The target was a phage tail assembly protein from Pannonibacter, or possibly one domain of it, and the binder was an antibody Fv. Everything said here about structures and binding comes from computational prediction, with nothing measured.

Target sequence: MTDTAETAASGETLTHGLIVPITVDGKAVTHLTLTEPDVAGMLAAATIGGGDAAREMAAQHAVACGLSFPDFMKIKARDMSVIMKLCQRWFGAGNGSGSGS

Starting heavy and light chains: VH: EVQLVESGGGLVQPGGSLRLSCVASGLTFDKYAMSWVRQAPGKGLEWVSAISGIDGSTYYSDSVKGRFTISRDSSMNTLYLQMDSLRVEDTAVYFCARHGEYYDDSSGYSSTYLDYWGQGTLVTVSS VL: QSVVTQPPSVSAAPGQKVTISCSGGSFLKYQGYVSWYQQLPGTAPKLLIYDSNKRPSGIPDRFSGSKSGTSATLDITGLQTGDEADYYCGTRLSFNTPWVFGGGTKLTVL

Predicted complex (target, then binder):
């Protein structure tokens, strides 16, 4: 009941257990909650990217993870691979996944 | 003793040019980003331009892009701002400032804040 | 216009506490770190707080900063008349160097 209500109220969320925990504000973070970015988050990511496509892509994933960009930059490559795969459901058209390309 | 000293301000007509200098002593620009920040009379701080400590890339606010050119000479520990096509709204005190942490290639990210500031030099654009 | 905003003024009596906000919405939430600058009348700005909550050497601990979600705050306790100044928050506009300031907050100590 409570878990179902939380999922229904917040829309789709995904959880990723970090292979390598990171430190955010002096506290260990072992799990990330991923949510679909809203337009405000995507605009923030575009500004942070500053015209660099790779930085903007990283910032978009930081938004999806609910992390500031500096904290997201602590993520290790193994975890980044999983995060990108999970986020394909929201960013997939630009990643060349499956449909008509 | 750490100092940043700006010079080159003065009175100039609209459409004119000035070159500002900022000389550092007791600190270096090596691997540090540097900025120009201005303050119009009675107004707040406005970032104008920066030059990267990593590769010398330059950045400009939209209000000055195409008219101002930032550069530096690391051997002389001097930062420059060439200001062309000056407008009345460019009237301000211009400060140079150093970004506090230099870029560390191993982390790929640097924290940034403006840790040292000069005293400022006044630029007045008036006909 | 600025991506971060501050109240234009705050005031309190000597010995009191004041809080100055720096609000940036989603941008500030995802940009991360904020720094604070004090500008005493007729002087250049001085770094007061960096990395949102750290003090450079020589800054007394009655100045403190924090960042939560879409805003950052500067707290000043034990106000002194010498604290009358303009206070600015600043943050990186993008990864590679462009910078932005809030509009500034004038602190009056009554």
């Amino acid at each position: 009941m409570t878990d179902t209500a939380e999922t229904a109220a917040s829309g789709e969320t995904l959880t990723h257990g970090l292979i390598v925990p990171i430190t955010v504000d002096g506290k260990a973070v072992t799990h990330l909650t991923l949510t679909e970015p809203d337009v405000a988050g995507m605009l923030a990511a575009a500004t942070i990217g500053g015209g660099d496509a790779a930085r903007e892509m990283a910032a978009q994933h930081a938004v999806a993870c609910g992390l500031s960009f500096p904290d997201f930059m602590k993520i290790k490559a193994r975890d980044m691979s999983v995060i990108m795969k999970l986020c394909q459901r929201w960013f997939g058209a630009g990643n060349g996944s499956g449909s008509g390309s | 003793e750490v100092q940043l000293v700006e010079s080159g301000g003065g009175l100039v007509q609209p459409g004119g040019s000035l070159r500002l200098s900022c000389v550092a002593s007791g600190l270096t620009f090596d691997k540090y980003a540097m900025s120009w920040v201005r303050q119009a009379p009675g107004k707040g701080l406005e970032w104008v331009s920066a030059i990267s400590g990593i590769d010398g890339s330059t950045y400009y606010s939209d209000s000055v892009k195409g008219r101002f050119t930032i550069s530096r000479d690391s051997s002389m520990n001097t930062l420059y701002l060439q200001m062309d096509s000056l407008r009345v709204e460019d009237t301000a005190v211009y400060f140079c400032a150093r970004h506090g942490e230099y870029y560390d290639d191993s982390s790929g990210y640097s924290s940034t804040y403006l840790d040292y500031w000069g005293q400022g030099t006044l630029v007045t654009v008036s006909s | 216009q600025s991506v971060v905003t501050q109240p234009p003024s705050v005031s309190a009596a000597p010995g009191q506490k004041v809080t100055i906000s720096c609000s940036g919405g989603s941008f500030l939430k995802y940009q991360g770190y904020v720094s604070w600058y004090q500008q005493l009348p007729g002087t250049a700005p001085k770094l007061l707080i960096y990395d949102s909550n750290k003090r450079p050497s020589g800054i007394p601990d009655r100045f403190s900063g924090s960042k939560s979600g879409t805003s950052a705050t500067l707290d000043i306790t034990g106000l002194q008349t010498g604290d009358e100044a303009d206070y600015y928050c600043g943050t990186r506009l993008s990864f590679n160097t462009p910078w932005v300031f809030g509009g500034g907050t004038k602190l009056t100590v009554l």

The site was mostly helical. One stretch of the target ran from A40 to R55 and included T47 and I48, another ran from V63 to K74 and included F69, P70 and D71, and D25 lay in a separate loop. Antibody residues are numbered sequentially along each chain and labelled heavy or light.

A script chose the swaps, and each round was compared with the parent sequence, meaning the best design up to that point. The starting Fv had no reliable predicted placement on the target.

Summary for round 1, heavy Y109→F: a predicted neutral change. This removed a hydroxyl from CDR-H3 while keeping the aromatic ring. Neither version settled into a convincing complex, so the round said little about whether the hydroxyl mattered. The starting sequence remained the parent.

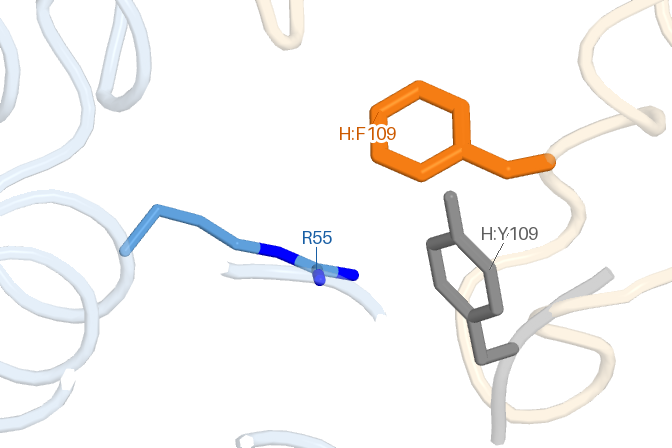
Heavy Y109→F with target R55, the old binder laid onto the new pose, with the old side chain gray, the new one orange and target residues blue. Dashes in these pictures mark polar contacts in a single prediction; a bond that most other predictions lack is treated as absent in the text.

In round 2, the model said heavy Y109→F + light F95→E weakened the interface. Since the heavy swap alone had been neutral, suspicion fell on replacing an aromatic ring in CDR-L3 with a charged carboxylate. With no trustworthy placement before or after, contacts could not explain the loss. The pair was dropped.

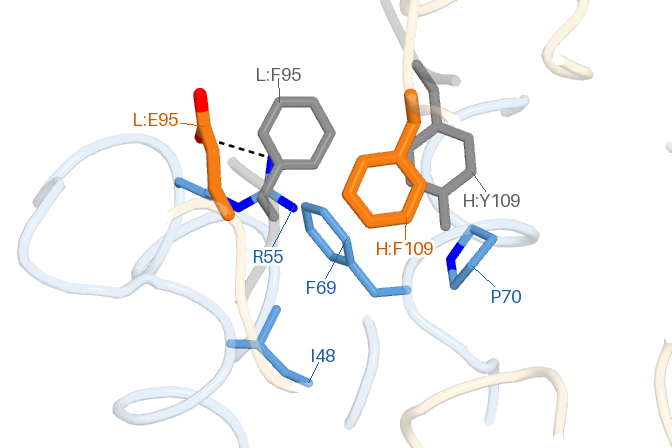
Heavy Y109→F + light F95→E with target I48, R55, F69 and P70.

When round 3 introduced light Q31→G, what came out was much tighter predicted binding. The Fv now had a credible position, with this CDR-L1 glycine just grazing target I48, S68, F69 and P70. Such faint contact was unlikely to supply much binding itself. More plausibly, removing the side chain let the loop approach the target, or glycine allowed a backbone shape that glutamine disfavored. This became the parent sequence.

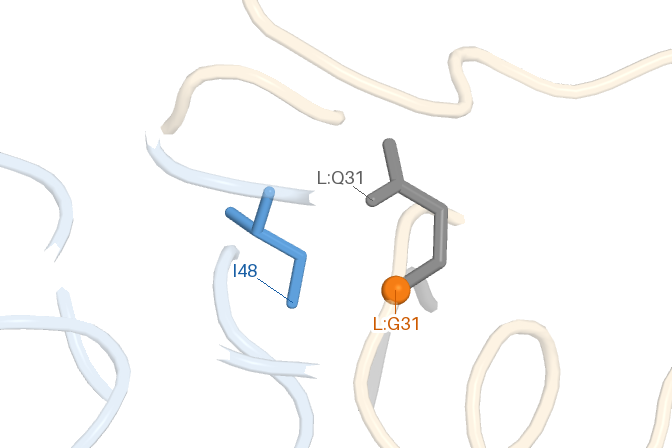
Light Q31→G with target I48.

Summary for round 4, light L93→G: a large predicted setback. The CDR-L3 leucine had rested against target T47, and with glycine the model could no longer place the Fv reliably. Losing that nonpolar contact may have contributed, as may the extra flexibility glycine gives a loop. Leucine stayed.

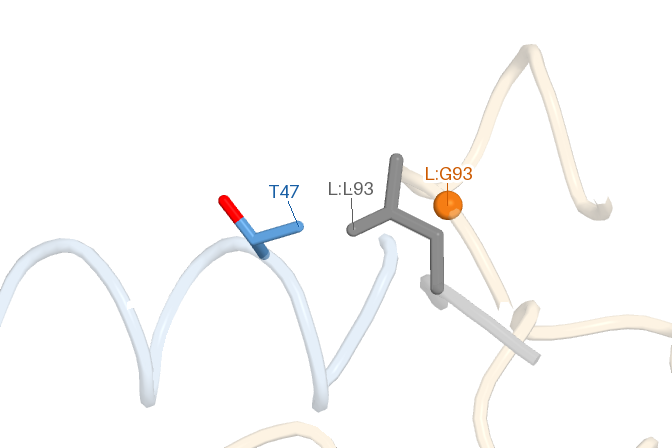
Light L93→G with target T47.

In round 5, the model said light G31→F weakened the interface severely. Glycine had sat close to target I48 and the S68 to P70 segment, and with phenylalanine there the well-defined complex disappeared. Both a polar and an aromatic side chain had now fared far worse than none, which suggested a constraint of space or backbone shape. Glycine was kept.

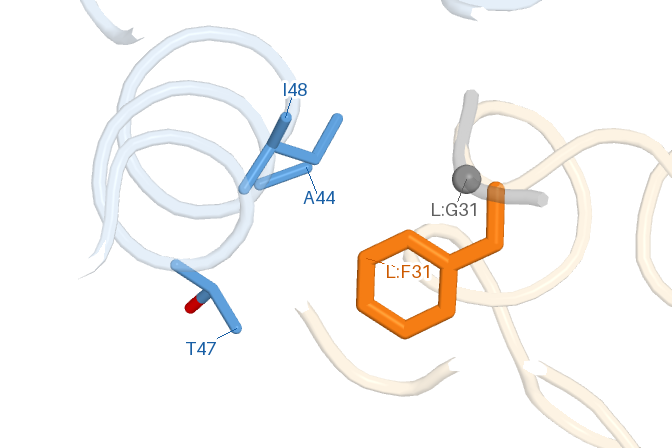
Light G31→F with target A44, T47 and I48.

Introducing light F95→A in round 6 gave looser predicted binding. The phenylalanine had leaned on target R55 while its backbone hydrogen-bonded to the backbone of target I48. Alanine only brushed target I48, G49, G50 and R55, and light Y33 also lost its packing against target D71. Alanine has the same backbone groups, so the missing bond suggested that the larger side chain had helped hold the loop in position. The swap was discarded.

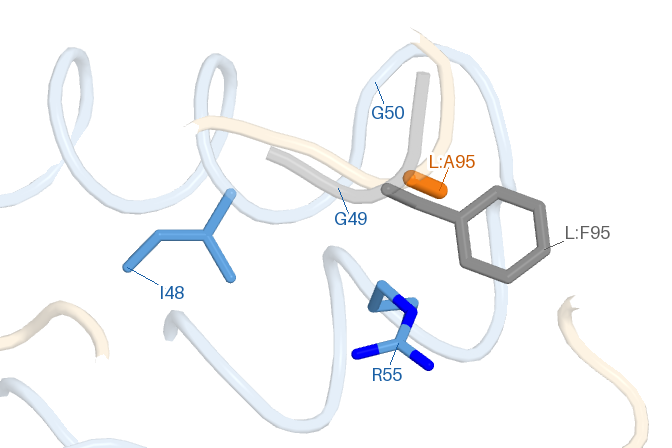
Light F95→A with target I48, G49, G50 and R55.

Summary for round 7, light S52→N: a large predicted improvement. The CDR-L2 serine had made no consistent contact, whereas asparagine hydrogen-bonded to target D25. Its amide reaches farther than a serine hydroxyl and can donate to a carboxylate, which probably explained the new link. Elsewhere, light F27 gained packing on target I48, and light L93 lost its packing on target T47, so that contact was evidently not essential. The parent sequence now carried light G31 and N52.

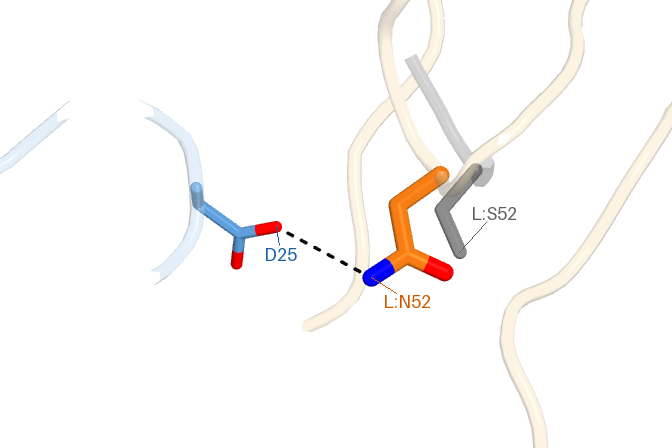
Light S52→N with target D25.

In round 8, the model said light F95→A weakened the interface of this parent too. Phenylalanine had contacted target G49 and R55 and made the backbone bond to target I48, while alanine kept only the R55 contact. Light F27 also shifted from target I48 to A44. The added link to target D25 apparently did not make the ring dispensable, and phenylalanine stayed.

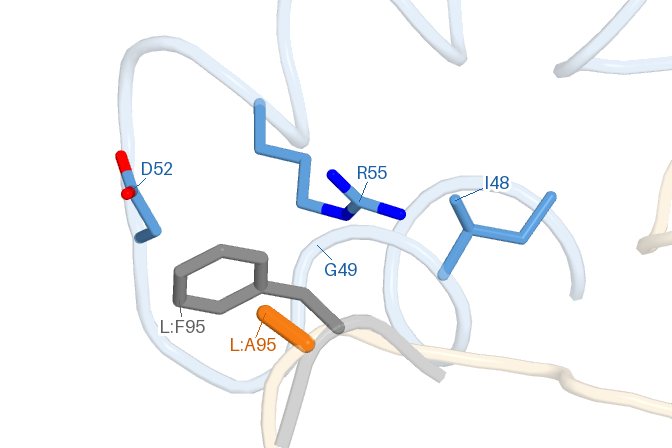
Light F95→A with target I48, G49, D52 and R55.

With light L93→K + light S94→L in round 9, predicted binding was much looser. Light L93 had made glancing contact with target T47 and I48, and lysine only skimmed T47. Light S94 had sat against target I48, but its leucine replacement lay on T47. Light F27 lost target I48 as well, and light N96 lost its hydrogen bond to the backbone of target G50. Added charge or bulk may have displaced CDR-L3, though the blame could not be divided between the swaps. Neither was kept.

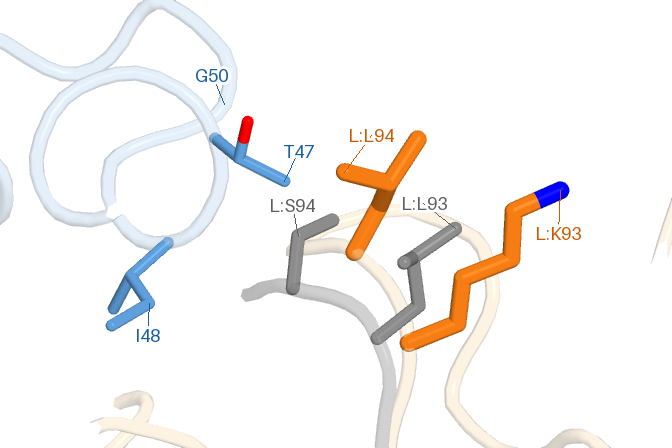
Light L93→K + light S94→L with target T47, I48 and G50.

Summary for round 10, heavy S106→P + heavy S110→A: a predicted neutral change. Neither CDR-H3 position engaged the target consistently before or after, which may be why losing the hydroxyls and adding a rigid proline mattered so little. Light Y30 picked up packing on target G41 without a clear overall benefit. The parent sequence was unchanged.

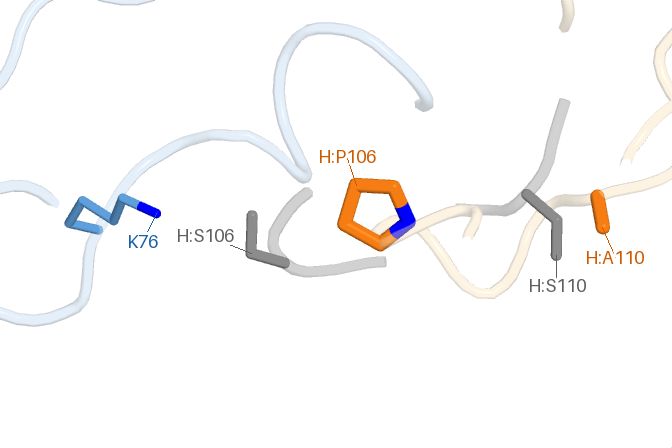
Heavy S106→P + heavy S110→A with target K76.

In round 11, the model said heavy H99→Y + light R92→W strengthened the interface. Light R92 in CDR-L3 had lacked a stable contact, while tryptophan packed against target I48 and F69, a natural match between a broad aromatic ring and hydrophobic side chains. Light L93 and S94 gained packing on target T47, and light F27 moved from target I48 to A44. Heavy position 99 in CDR-H3 had no lasting contact as either residue. The tryptophan offered the more visible explanation, but it was never tested alone, and the tyrosine could have helped indirectly. Both entered the parent sequence.

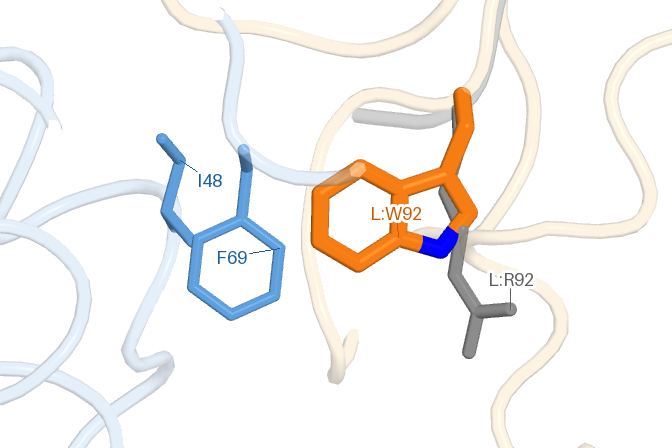
Light R92→W with target I48 and F69.

Putting in light N52→D for round 12 led to looser predicted binding. Asparagine's hydrogen bond to target D25 vanished, and aspartate found no regular partner. The two residues are nearly the same size, but aspartate normally cannot donate a hydrogen bond and would be expected to repel another carboxylate. Neighboring light N53 bonded to target D25 instead, without making up the loss. Light N52 was retained.

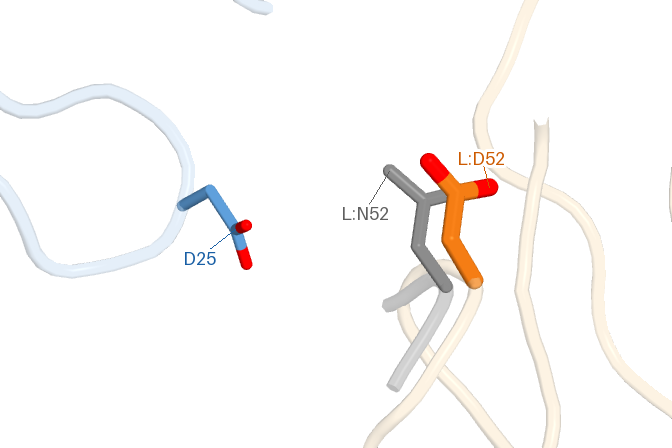
Light N52→D with target D25.

Summary for round 13, light F95→A: a predicted setback. In this parent the phenylalanine packed against target I48, R55 and F69, alongside its backbone bond to I48. Alanine again held on to R55 alone. A methyl group presumably could not span the hydrophobic surface that the ring had covered, and the swap was rejected.

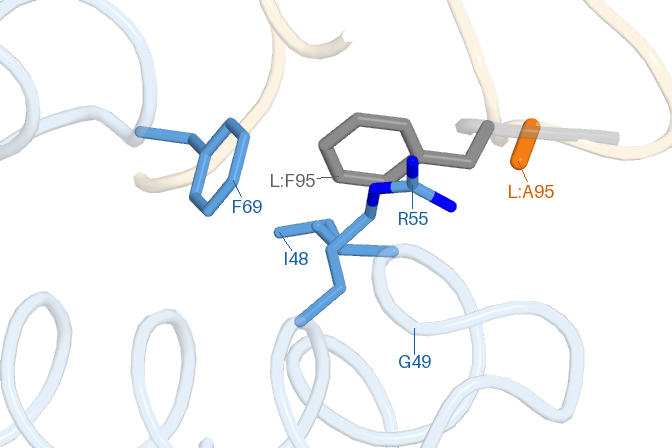
Light F95→A with target I48, G49, R55 and F69.

In round 14, the model said heavy Y109→F + light F95→I weakened the interface. Heavy Y109 had been lying against target F69, P70 and M73, but phenylalanine there made no dependable contact. Light I95 preserved the backbone bond to target I48 and the contact with R55, while trading packing on I48 and F69 for target G49, G50 and D52. Light N52 lost its bond to target D25, and light L93 and S94 came off target T47.

These scattered losses suggested that the whole Fv had shifted. Either swap could have been responsible, since the neutral result for heavy Y109→F in round 1 came from a design with no settled placement. The parent sequence stood.

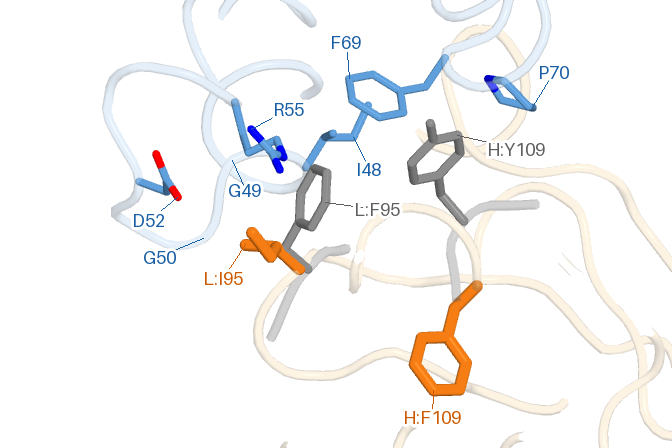
Heavy Y109→F + light F95→I with target I48, G49, G50, D52, R55, F69 and P70.

When light Y33→N + light F95→L went in for round 15, predicted binding became much looser. Light Y33 in CDR-L1 had packed against target P70 and D71 and hydrogen-bonded to D71 and K74, while light F95 had engaged target I48, R55 and F69. After the swaps, no reliable complex was predicted. Asparagine lacks tyrosine's reach and leucine lacks phenylalanine's flat face, so both sides of the site may have lost support, though neither swap was isolated. Both were dropped.

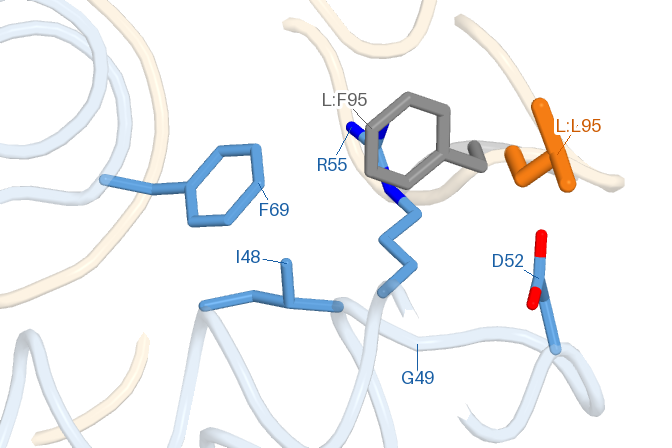
Light F95→L with target I48, G49, D52, R55 and F69.

The best design overall was the one from round 11, carrying light Q31→G + light S52→N + light R92→W + heavy H99→Y. It was predicted to bind far better than the start, with a confidently modelled interface.

Final heavy and light chains: VH: EVQLVESGGGLVQPGGSLRLSCVASGLTFDKYAMSWVRQAPGKGLEWVSAISGIDGSTYYSDSVKGRFTISRDSSMNTLYLQMDSLRVEDTAVYFCARYGEYYDDSSGYSSTYLDYWGQGTLVTVSS VL: QSVVTQPPSVSAAPGQKVTISCSGGSFLKYGGYVSWYQQLPGTAPKLLIYDNNKRPSGIPDRFSGSKSGTSATLDITGLQTGDEADYYCGTWLSFNTPWVFGGGTKLTVL

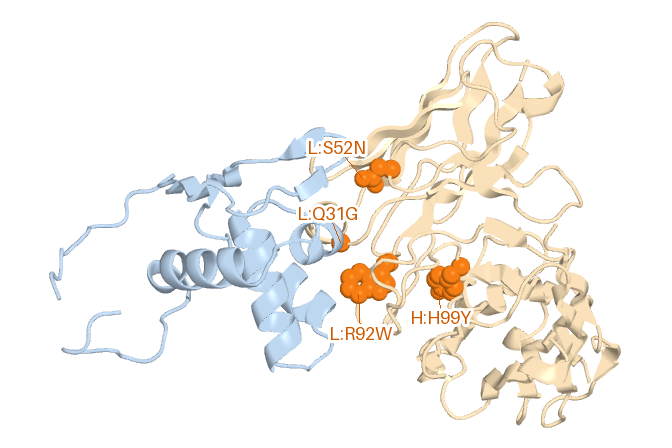
The whole final complex, with the target pale blue, the binder pale orange and the side chains that differ from the start as orange spheres.

For this target, the predictions favored an interface carried mainly by the light chain, with aromatic side chains around target I48 and F69. Light F95 had the strongest support, and light W92, adopted together with heavy Y99, covered the same patch. Light L93, S94 and N96 followed the target from T47 to G50, light S26 and F27 met the helix from A40 to T47, and light Y30 contacted target V63 and G66 with a backbone bond to F69. Light Y33 supplied a ring and hydrogen bonds around target P70, D71 and K74, while heavy Y109 covered target F69, P70 and M73. The clearest single-swap preferences were glycine at light 31 and a neutral hydrogen-bond donor, asparagine, at light 52 facing target D25.

The predictions argued against bulk at light 31, negative charge at light 52, glycine at light 93 and alanine at light 95. Other replacements of light F95, and the swaps at light Y33 and S94, fared poorly only as parts of pairs, so they deserve caution on weaker evidence.